Mutants of an antibody Fv against a DUF7344 domain-containing protein

The target is a DUF7344 domain-containing protein from Halobacteria.

Target sequence: MSAKKSVEAGDSLSELFDALRHVYRRRILMTVAQQNSQDEDDITSESIADGNDDALEHLQLELYHIHLPKLADAGFIDWDRDSGVITRGPRFGEIEPLLRLMHNHQDELPDDWP

Starting Fv, numbered sequentially along each chain: VH: QVQLQESGPGLVKPSETLSLTCTVSGFSVSEYAWHWVRQAPGKGLEWLGVIRKSGRTYYNTPFTSRLTISVDTSKNQFSLKLSSVTAADTAVYYCARQEYTELDHWGQGTLVTVSS VL: EIVLTQSPDFQSVTPKEKVTITCRASQSVESGLHWYQQKPDQSPKLLIKHRSELESGIPSRFSGSGSGTDFTLTINSLEAEDAATYYCQQGRLHPLTFGQGTKLEIK

Co-folded model of the target and the binder:
């Protein structure tokens, strides 16, 4: 039954956690929080230490087809597909307080935060 | 404890390149974004630019043609090169670490004088 | 570019008085406004981050408030060691910008 998740609007906590449950989306959101005006390559570099070219290519496909569209459709980011520029979306102010809360307590989180 | 230490020549001739290095201890240079900020004598703080974790750089508009910021992960350092300097580039130069969007750790600063 | 305008530029103050310094941004910086203290011949030191969060190790007599375009740094009971220049800084947009500074002197 998904009715509970489908009724949220705007500042629902469930919608915020849905955005945050995937590591790539957490990294996208934290990067945007700290560096407004960003592109896909910056996020890829942060996700893959030491630059594995094959893993990087698969990551870019997931970002382009899954994670960036999901965050953009939710309004948390603005993504210009032509330029690759990623900026804060109109609803970023709804998720940023949670991002900062977790950032301020990251020593209490699992090592894979963000 | 994080410490930042600027180093480089204190005197640079006009038209030459100002070159500074910031040595980072206590954390890996690859884990943060790093900034250069300068302060002309008796003046306020002026942001020069940043190098992100990804290696990407952003420079303040007046410096886009003259400024290069780079990272050397093997030495845990990042550096600044400012070409074609004039007397107007005389300042104390600071390196600084970005935590979230604030600069939470600063080097002690190094005075660079541009004079013939 | 976001211009930050501080007030006053200079203030001569007596110990134990309350001091208020303001910072006005030319456009909203949301909560991304930070305050630094700089003593003569020293590097800037972070005091307040994100408008009102006290940095670790900073005395509780310092506080910050505001949002959007209007921000205030308050020193509730000034001590002699607080004589310094204070800067606000916005981290919302590149280029990062600083206010022109507010110099506090002790009478």
């Amino acid at each position: 039954m998904s009715a509970k998740k489908s009724v949220e609007a705007g500042d629902s906590l469930s919608e915020l956690f849905d955005a945050l449950r995937h590591v790539y989306r957490r990294r996208i959101l934290m990067t945007v929080a700290q560096q407004n005006s960003q592109d896909e390559d910056d996020i890829t570099s942060e996700s893959i230490a030491d630059g594995n070219d094959d893993a990087l290519e698969h990551l870019q496909l997931e970002l382009y087809h899954i994670h960036l569209p999901k965050l953009a459709d939710a309004g948390f980011i603005d993504w210009d597909r032509d330029s690759g520029v990623i900026t804060r979306g109109p609803r970023f102010g709804e998720i940023e307080p949670l991002l900062r809360l977790m950032h301020n307590h990251q020593d209490e989180l699992p090592d894979d935060w963000p | 404890q994080v410490q930042l230490q600027e180093s480089g020549p204190g005197l640079v001739k006009p038209s030459e390149t100002l070159s500074l290095t910031c040595t980072v201890s206590g954390f890996s240079v690859s884990e943060y974004a790093w900034h250069w900020v300068r302060q002309a004598p008796g003046k306020g703080l002026e942001w020069l630019g940043v190098i992100r974790k990804s290696g990407r750089t952003y420079y303040n508009t007046p410096f886009t043609s003259r400024l290069t910021i780079s990272v050397d992960t093997s030495k845990n350092q990042f550096s600044l090169k400012l070409s074609s300097v004039t007397a107007a580039d005389t300042a104390v130069y600071y390196c600084a670490r970005q935590e979230y969007t604030e600069l939470d750790h600063w080097g002690q600063g190094t005075l660079v004088t541009v004079s013939s | 570019e976001i211009v930050l305008t501080q007030s006053p530029d200079f203030q001569s103050v007596t110990p134990k008085e309350k001091v208020t310094i303001t910072c006005r941004a030319s456009q909203s910086v949301e909560s991304g406004l930070h305050w630094y203290q700089q003593k003569p011949d020293q590097s800037p030191k972070l005091l307040i981050k994100h408008r009102s969060e006290l940095e670790s190790g900073i005395p509780s007599r310092f506080s910050g408030s505001g949002s959007g375009t209007d921000f205030t740094l308050t020193i509730n009971s000034l001590e002699a060691e607080d004589a310094a220049t204070y800067y606000c800084q916005q981290g919302r947009l590149h280029p990062l910008t600083f206010g022109q500074g507010t110099k506090l002197e002790i009478k």

All structures and binding outcomes described here are computed, and none has been measured.

The heavy-chain mutant Glu99→Asn/Thr101→Tyr ranks far lower than the starting Fv, which remains the parent sequence. In the parent, heavy-chain Glu99 hydrogen-bonds to target His103 and, through its backbone, to target Gln34, while heavy-chain Thr101 rests against that same glutamine. The mutant cannot be placed reliably on the target, and this pair alone does not show which mutation is responsible.

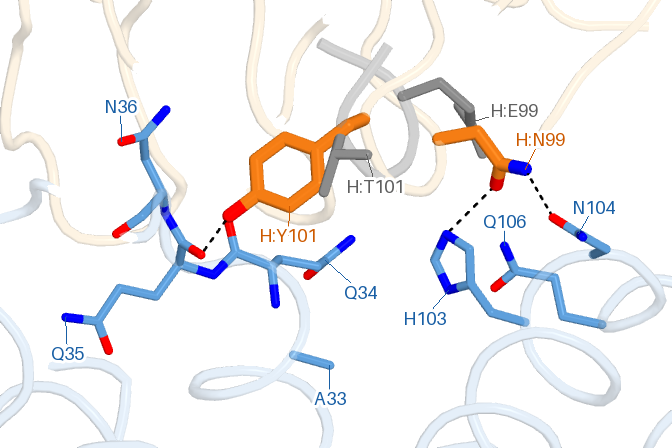
Heavy-chain Glu99→Asn/Thr101→Tyr near target Gln34 and His103, with old side chains in gray, new ones in orange and target residues in blue. The close-ups each come from a single predicted structure, whose polar contacts are dashed; the text counts only contacts that most of the models share.

Heavy-chain Glu99→Tyr ranks about level with the parent sequence and is not kept. The tyrosine preserves the backbone hydrogen bond to target Gln34 and still lies against target His103, now bonding to it through backbone groups. Elsewhere, heavy-chain Tyr100 gains contact with target Glu96 and light-chain Leu93 with target Asn36, while heavy-chain Thr101 leaves target Gln34. The gains and losses appear to balance.

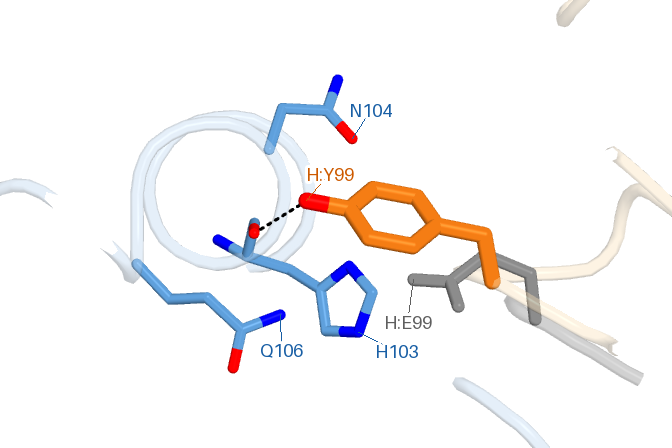
Heavy-chain Glu99→Tyr with target His103, Asn104 and Gln106.

For heavy-chain Tyr100→Glu/Thr101→Leu, the predicted effect is strongly negative, and the parent sequence stands. Heavy-chain Tyr100, in CDR-H3, normally nestles among target Met30, Ala33, Gln34, Arg100 and His103, and hydrogen-bonds to target Glu96. No dependable complex emerges for the mutant. A glutamate would remove the ring and bring negative charge toward target Glu96, although the leucine may also contribute.

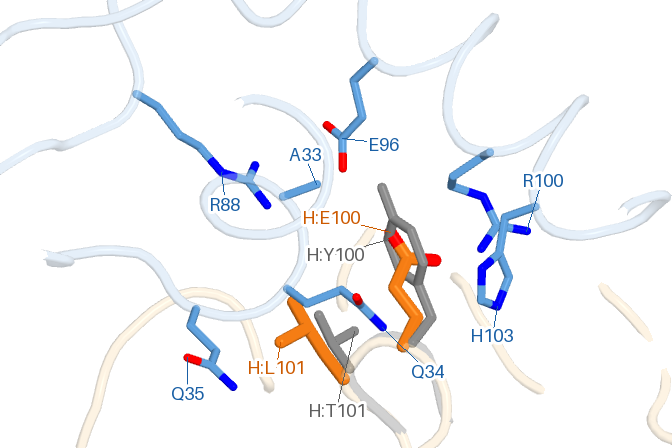
Heavy-chain Tyr100→Glu/Thr101→Leu overlaid on the parent's pose, with target Gln34, Glu96, Arg100 and His103.

Heavy-chain Thr101→Tyr alone is predicted to weaken binding greatly and is discarded. The small threonine sits against target Gln34, whereas the tyrosine mutant has no well-defined binding position. Heavy-chain Glu99→Tyr lost the threonine's contact at no net cost, so crowding by the large ring is the likelier cause. This mutation would be enough to account for the result of heavy-chain Glu99→Asn/Thr101→Tyr.

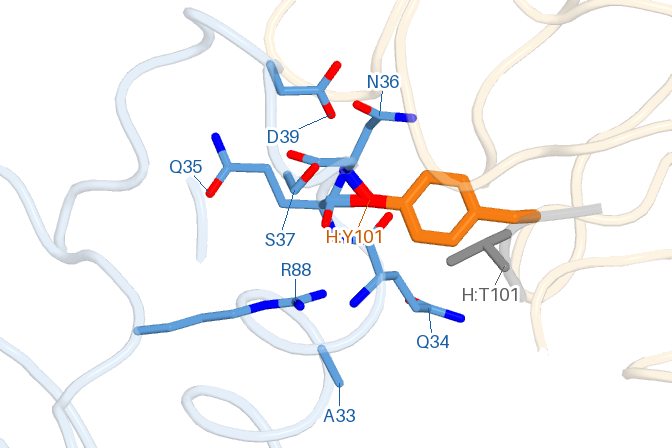
Heavy-chain Thr101→Tyr beside target Ala33, Gln34, Gln35 and Asn36.

With heavy-chain Tyr100→Asn, the modelled interface deteriorates sharply, so tyrosine stays. The mutant's placement is too uncertain to assign contacts. Asparagine can form hydrogen bonds, but it is probably too short to reach target Glu96 or to fill the space between target Met30, Arg100 and His103.

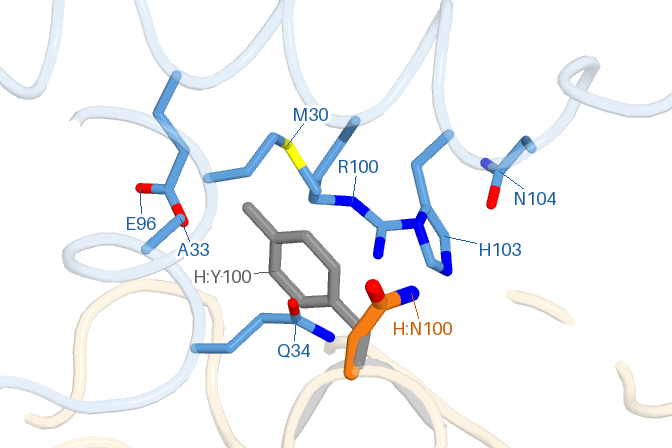
Heavy-chain Tyr100→Asn superimposed on the parent's pose, among target Met30, Glu96, Arg100 and His103.

Heavy-chain Tyr100→His ranks far below the parent sequence and is not retained. Histidine keeps an aromatic ring, yet no credible bound arrangement is found. Aromatic character alone therefore seems insufficient: the smaller, more polar imidazole offers less surface to target Met30 and Ala33 and lacks the hydroxyl that tyrosine extends toward target Glu96.

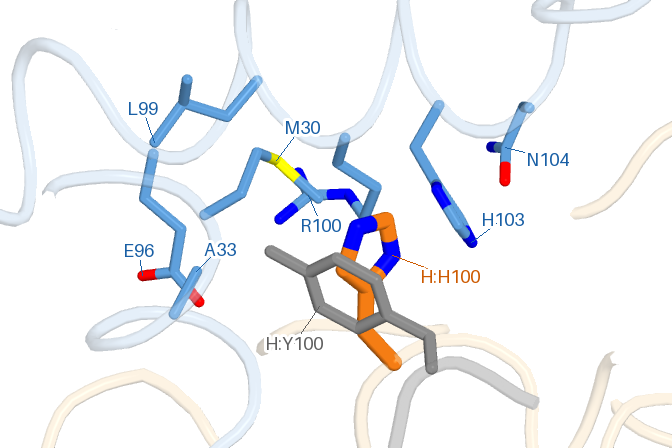
Heavy-chain Tyr100→His with target Met30, Ala33, Glu96, Arg100 and His103.

The predicted effect of heavy-chain Tyr100→Asp is large and negative, leaving the parent sequence unchanged. Again the Fv has no reliable position on the target. Aspartate gives up the ring's broad surface and replaces a hydrogen-bond donor with a carboxylate, which plausibly suits the neighborhood of target Glu96 poorly despite the nearby target Arg100.

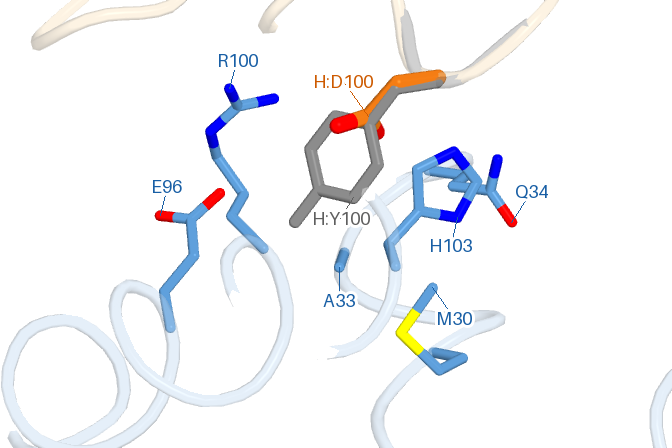
Heavy-chain Tyr100→Asp overlaid on the parent's pose, near target Gln34, Glu96 and Arg100.

Light-chain Gly32→Arg/Arg92→Asn ranks far higher and becomes the parent sequence. In CDR-L1, where glycine had no steady contact, light-chain Arg32 forms a salt bridge with target Glu96, hydrogen-bonds to the backbone of target Ala33 and lies against target Arg88 despite their like charges. In CDR-L3, light-chain Asn92 hydrogen-bonds to target Arg88, replacing an arginine that held positive charge close to it. Light-chain Leu93 also meets target Asn36. Moving the positive charge to where it finds an acidic partner probably helps, but the gain cannot be divided between the mutations.

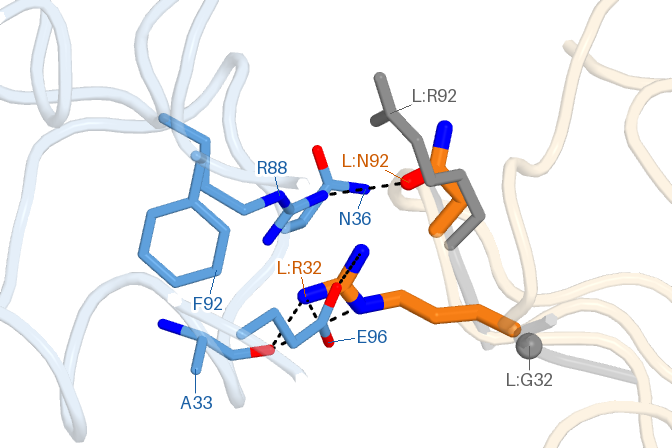
Light-chain Gly32→Arg/Arg92→Asn with target Ala33, Asn36, Arg88 and Glu96.

Light-chain His50→Asp/Asn92→Trp is predicted to weaken binding and is not carried forward. Light-chain Asp50 keeps the histidine's contact with target Arg100 and adds a salt bridge. Light-chain Trp92 spreads over target Arg88, Phe92 and Glu96, bonding to the arginine through its backbone instead of its side chain. The Fv shifts, and heavy-chain Glu99 and Thr101 lose their packing against target His103 and Gln34, respectively. Attractive local contacts may thus come at the expense of the fit of CDR-H3.

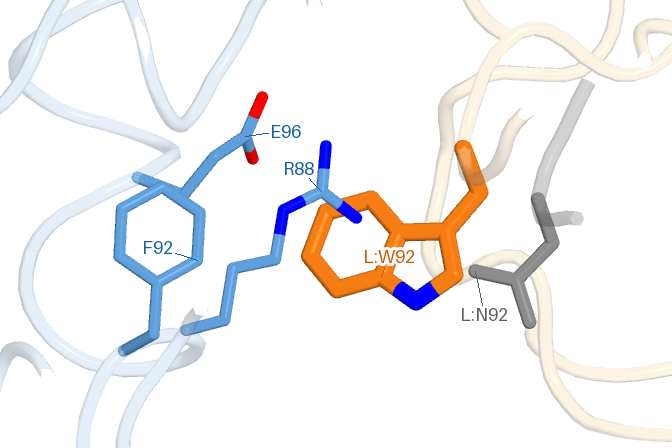
Light-chain Asn92→Trp with target Arg88, Phe92 and Glu96.

Heavy-chain Tyr100→Thr ranks far lower than the parent sequence and is dropped. No trustworthy complex is obtained, even with the revised light chain. The short, branched threonine presumably cannot span the surface from target Met30 to His103 or reach target Glu96, consistent with the other smaller residues tried here.

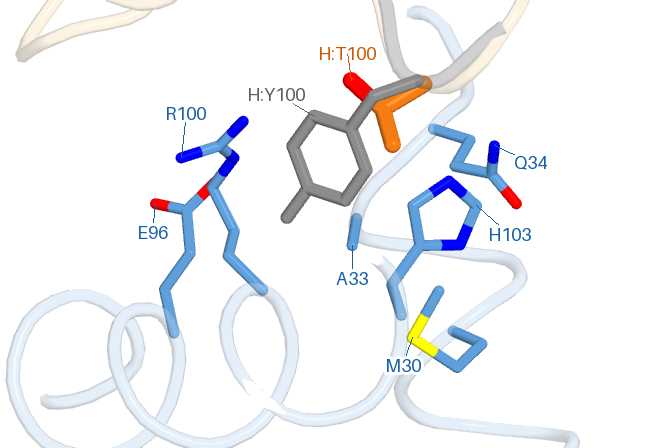
Heavy-chain Tyr100→Thr superimposed on the parent's pose, with target Met30, Glu96 and His103.

With heavy-chain Glu31→Arg, the modelled interface improves, and the mutant becomes the parent sequence. The CDR-H1 glutamate had no consistent partner, whereas arginine forms a salt bridge with target Asp111 and a hydrogen bond to the backbone of target Gln106. The Fv repositions, bringing heavy-chain Tyr32, Lys53 and Arg56 into contact with target Gln106, Trp113 and Ser45, respectively. In exchange, heavy-chain Gln98 loses its bond to target Gln34, and the heavy-chain Glu99 side chain leaves target His103. The charge reversal seems to let this loop engage an acidic edge of the site.

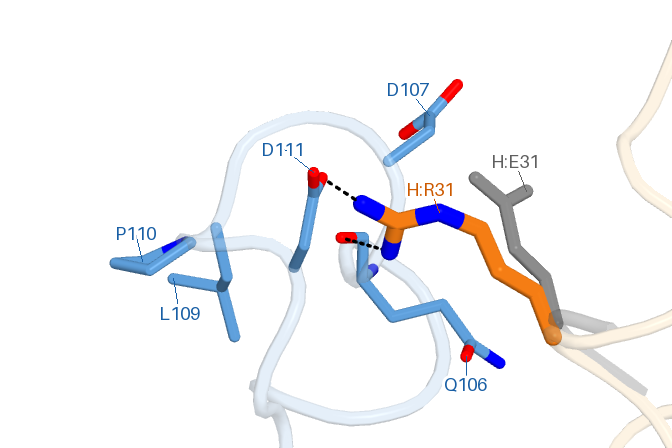
Heavy-chain Glu31→Arg near target Gln106, Asp107 and Asp111, with the earlier Fv overlaid on the mutant's pose.

For light-chain Asn92→Leu/His94→Lys, the predicted effect is strongly negative, and neither mutation is kept. In the parent, light-chain Asn92 hydrogen-bonds to target Arg88 and pairs backbone to backbone with target Asn36, while light-chain His94 bonds to target Gln35. The leucine only grazes target Asn36, and the lysine scarcely reaches target Asp39. The Fv moves, and heavy-chain Arg31 loses target Gln106 and Asp111, suggesting that the polar contacts of CDR-L3 help orient both chains.

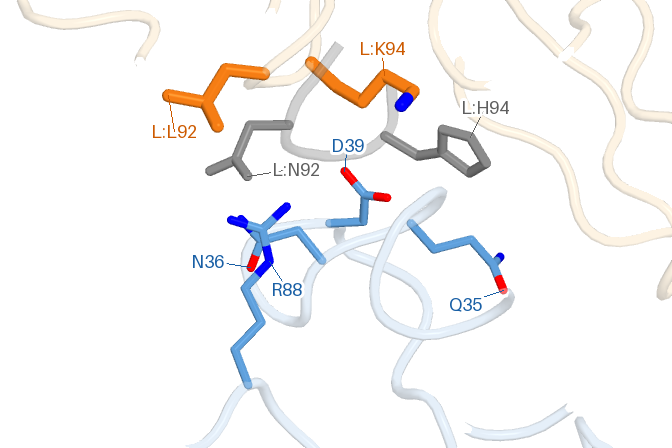
Light-chain Asn92→Leu/His94→Lys with target Gln35, Asn36, Asp39 and Arg88.

Heavy-chain Arg52→Asn/Ser54→Arg leaves predicted binding essentially unchanged, and the parent sequence is retained. Heavy-chain position 52 trades a hydrogen bond with target Gln34 for one with target Glu46. Heavy-chain Ser54 already bonds to that glutamate; its arginine replacement forms a salt bridge with it and bonds to its backbone. CDR-H2 appears to redistribute its contacts without net benefit.

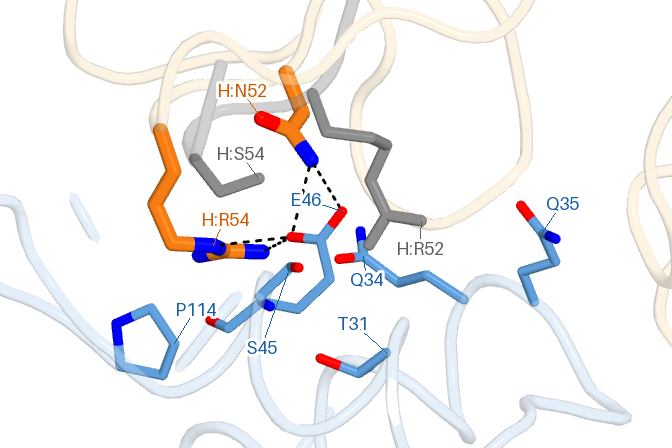
Heavy-chain Arg52→Asn/Ser54→Arg near target Gln34, Ser45 and Glu46.

Light-chain Asn92→Leu alone ranks far lower and is set aside. Leucine retains a hydrogen bond from its backbone to target Asn36, but its hydrocarbon side chain cannot bond to target Arg88. The Fv shifts, separating heavy-chain Arg31 from target Gln106 and Asp111, and heavy-chain Lys53 from target Trp113. A large loss thus needs no change at light-chain His94, and it suggests that a compact polar side chain suits light-chain position 92.

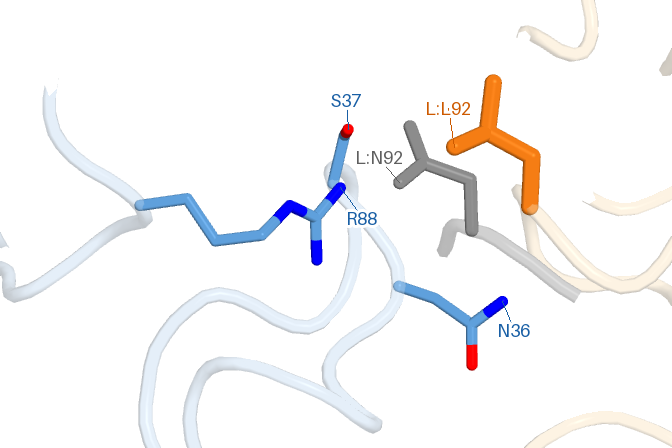
Light-chain Asn92→Leu beside target Asn36, Ser37 and Arg88.

Heavy-chain Glu99→Tyr, made in the current parent sequence, is predicted to strengthen binding and is carried forward. Here the glutamate bonds to target Gln34 and His103 only through its backbone. Tyrosine keeps those bonds, lays its ring against target His103 and Asn104, and hydrogen-bonds to the latter. Heavy-chain Arg52, Tyr58 and Gln98 gain hydrogen bonds, while heavy-chain Arg31 and Lys53 lose theirs to the target backbone. The same mutation was neutral earlier, perhaps because the glutamate side chain then had contacts of its own and the tyrosine did not engage target Asn104.

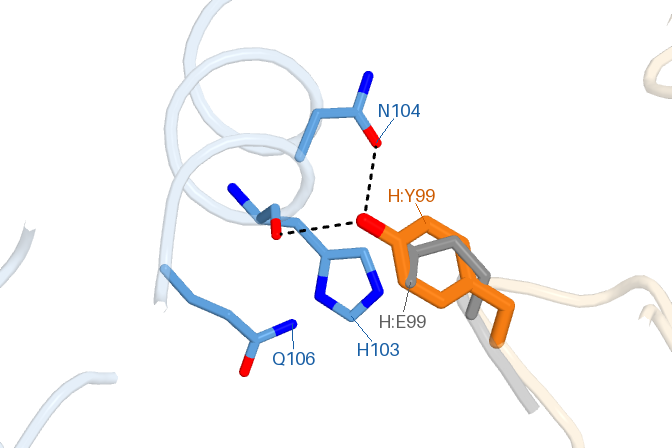
Heavy-chain Glu99→Tyr alongside target His103, Asn104 and Gln106.

Heavy-chain Tyr32→Phe/light-chain Leu93→Met ranks about the same as the parent sequence and is not adopted. Without the hydroxyl, heavy-chain Phe32 rests against target Gln106 instead of hydrogen-bonding to it. Light-chain Met93 contacts target Asn36 as leucine does, and light-chain Asn92 loses a backbone bond to target Gln35. These conservative mutations seem to be tolerated, at least together.

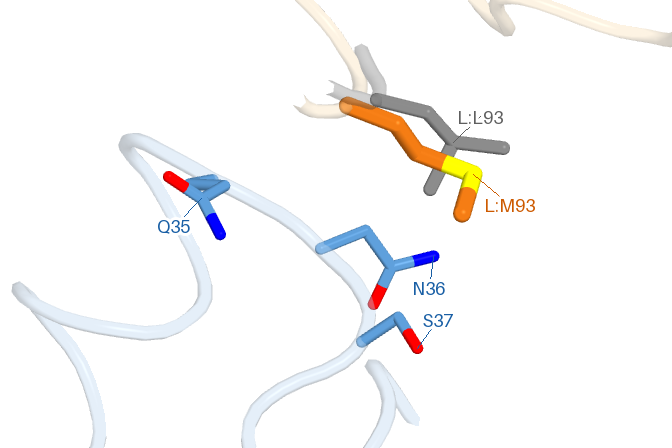
Light-chain Leu93→Met with target Gln35, Asn36 and Ser37.

With heavy-chain Ser54→Asp/light-chain Lys49→Gln, the modelled interface deteriorates, so the parent sequence stands. The serine lies against target Ser45 and Glu46 and hydrogen-bonds to the glutamate, whereas aspartate touches target Ser47 instead. Heavy-chain Arg52 and Arg56 lose hydrogen bonds to target Gln38 and Ser45, respectively. In the framework, light-chain Gln49 bonds to target Arg100, where lysine had no stable contact. Repulsion between the aspartate and target Glu46 may outweigh that gain, although neither mutation is tested alone.

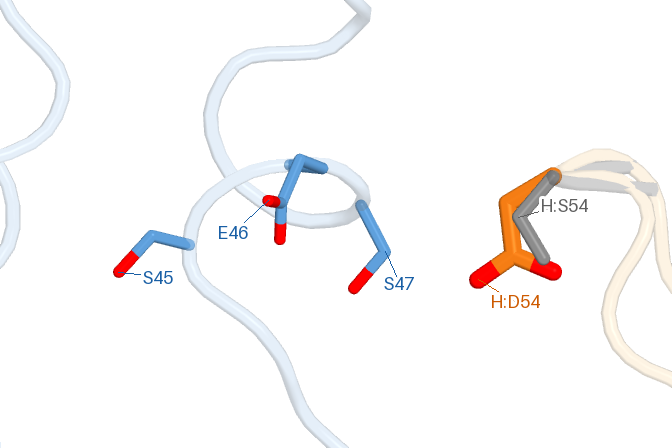
Heavy-chain Ser54→Asp with target Ser45, Glu46 and Ser47.

Heavy-chain Arg56→Asn/Tyr100→Pro is predicted to weaken binding severely and is rejected. In the parent, heavy-chain Arg56 forms a salt bridge with target Asp42 and hydrogen-bonds to target Ser45 and the backbone of target Asp41. The mutant yields no convincing bound structure. Asparagine lacks the arginine's charge and reach, while proline removes the aromatic ring and constrains a backbone that bonds to target Gln34. Earlier results suggest that losing the tyrosine could suffice, so the cost of the other mutation is unknown.

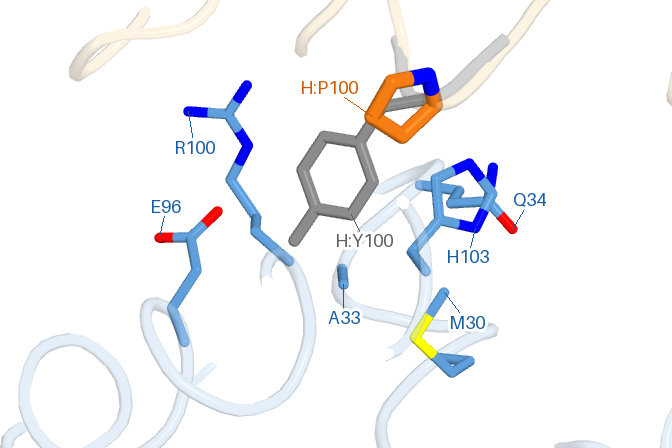
Heavy-chain Tyr100→Pro overlaid on the parent's pose, among target Met30, Gln34, Glu96 and His103.

The best design carries heavy-chain Glu31→Arg/Glu99→Tyr and light-chain Gly32→Arg/Arg92→Asn. It ranks far higher than the starting Fv, and its interface is predicted with confidence.

Final sequence: VH: QVQLQESGPGLVKPSETLSLTCTVSGFSVSRYAWHWVRQAPGKGLEWLGVIRKSGRTYYNTPFTSRLTISVDTSKNQFSLKLSSVTAADTAVYYCARQYYTELDHWGQGTLVTVSS VL: EIVLTQSPDFQSVTPKEKVTITCRASQSVESRLHWYQQKPDQSPKLLIKHRSELESGIPSRFSGSGSGTDFTLTINSLEAEDAATYYCQQGNLHPLTFGQGTKLEIK

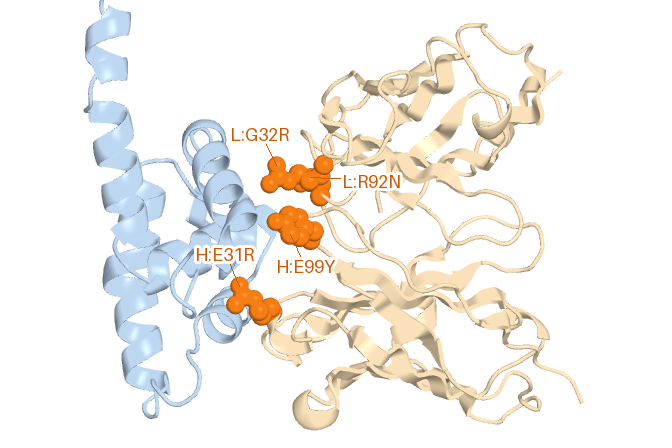
The whole final complex, with the target in pale blue, the Fv in pale orange and side chains that differ from the start as orange spheres.

Against this target, the predictions favor an interface centered on heavy-chain Tyr100, whose ring lies among target Met30, Ala33, Gln34, Arg100 and His103 and whose hydroxyl reaches target Glu96. Beside it they favor a small residue such as threonine at heavy-chain position 101 and, once the other retained mutations are present, tyrosine at heavy-chain position 99 against target His103 and Asn104. The preferred light-chain combination is Arg32, paired with target Glu96, and a neutral, polar Asn92, bonded to target Arg88 and Asn36.

Around this center, the predictions favor complementary charges and hydrogen bonds. Arginine is preferred to glutamate at heavy-chain position 31, although in the final model it bonds to target Gln106 without the salt bridge to target Asp111. Heavy-chain Arg52 and Arg56 pair with target Glu46 and Asp42, and light-chain Glu30 and Glu53 with target Arg88 and Arg100, though no single mutant tests these pairs. The predictions disfavor replacing heavy-chain Tyr100 with any of the smaller residues tried, placing a bulky ring at heavy-chain position 101, putting leucine at light-chain position 92 and, less certainly, setting an acidic side chain at heavy-chain position 54 next to target Glu46.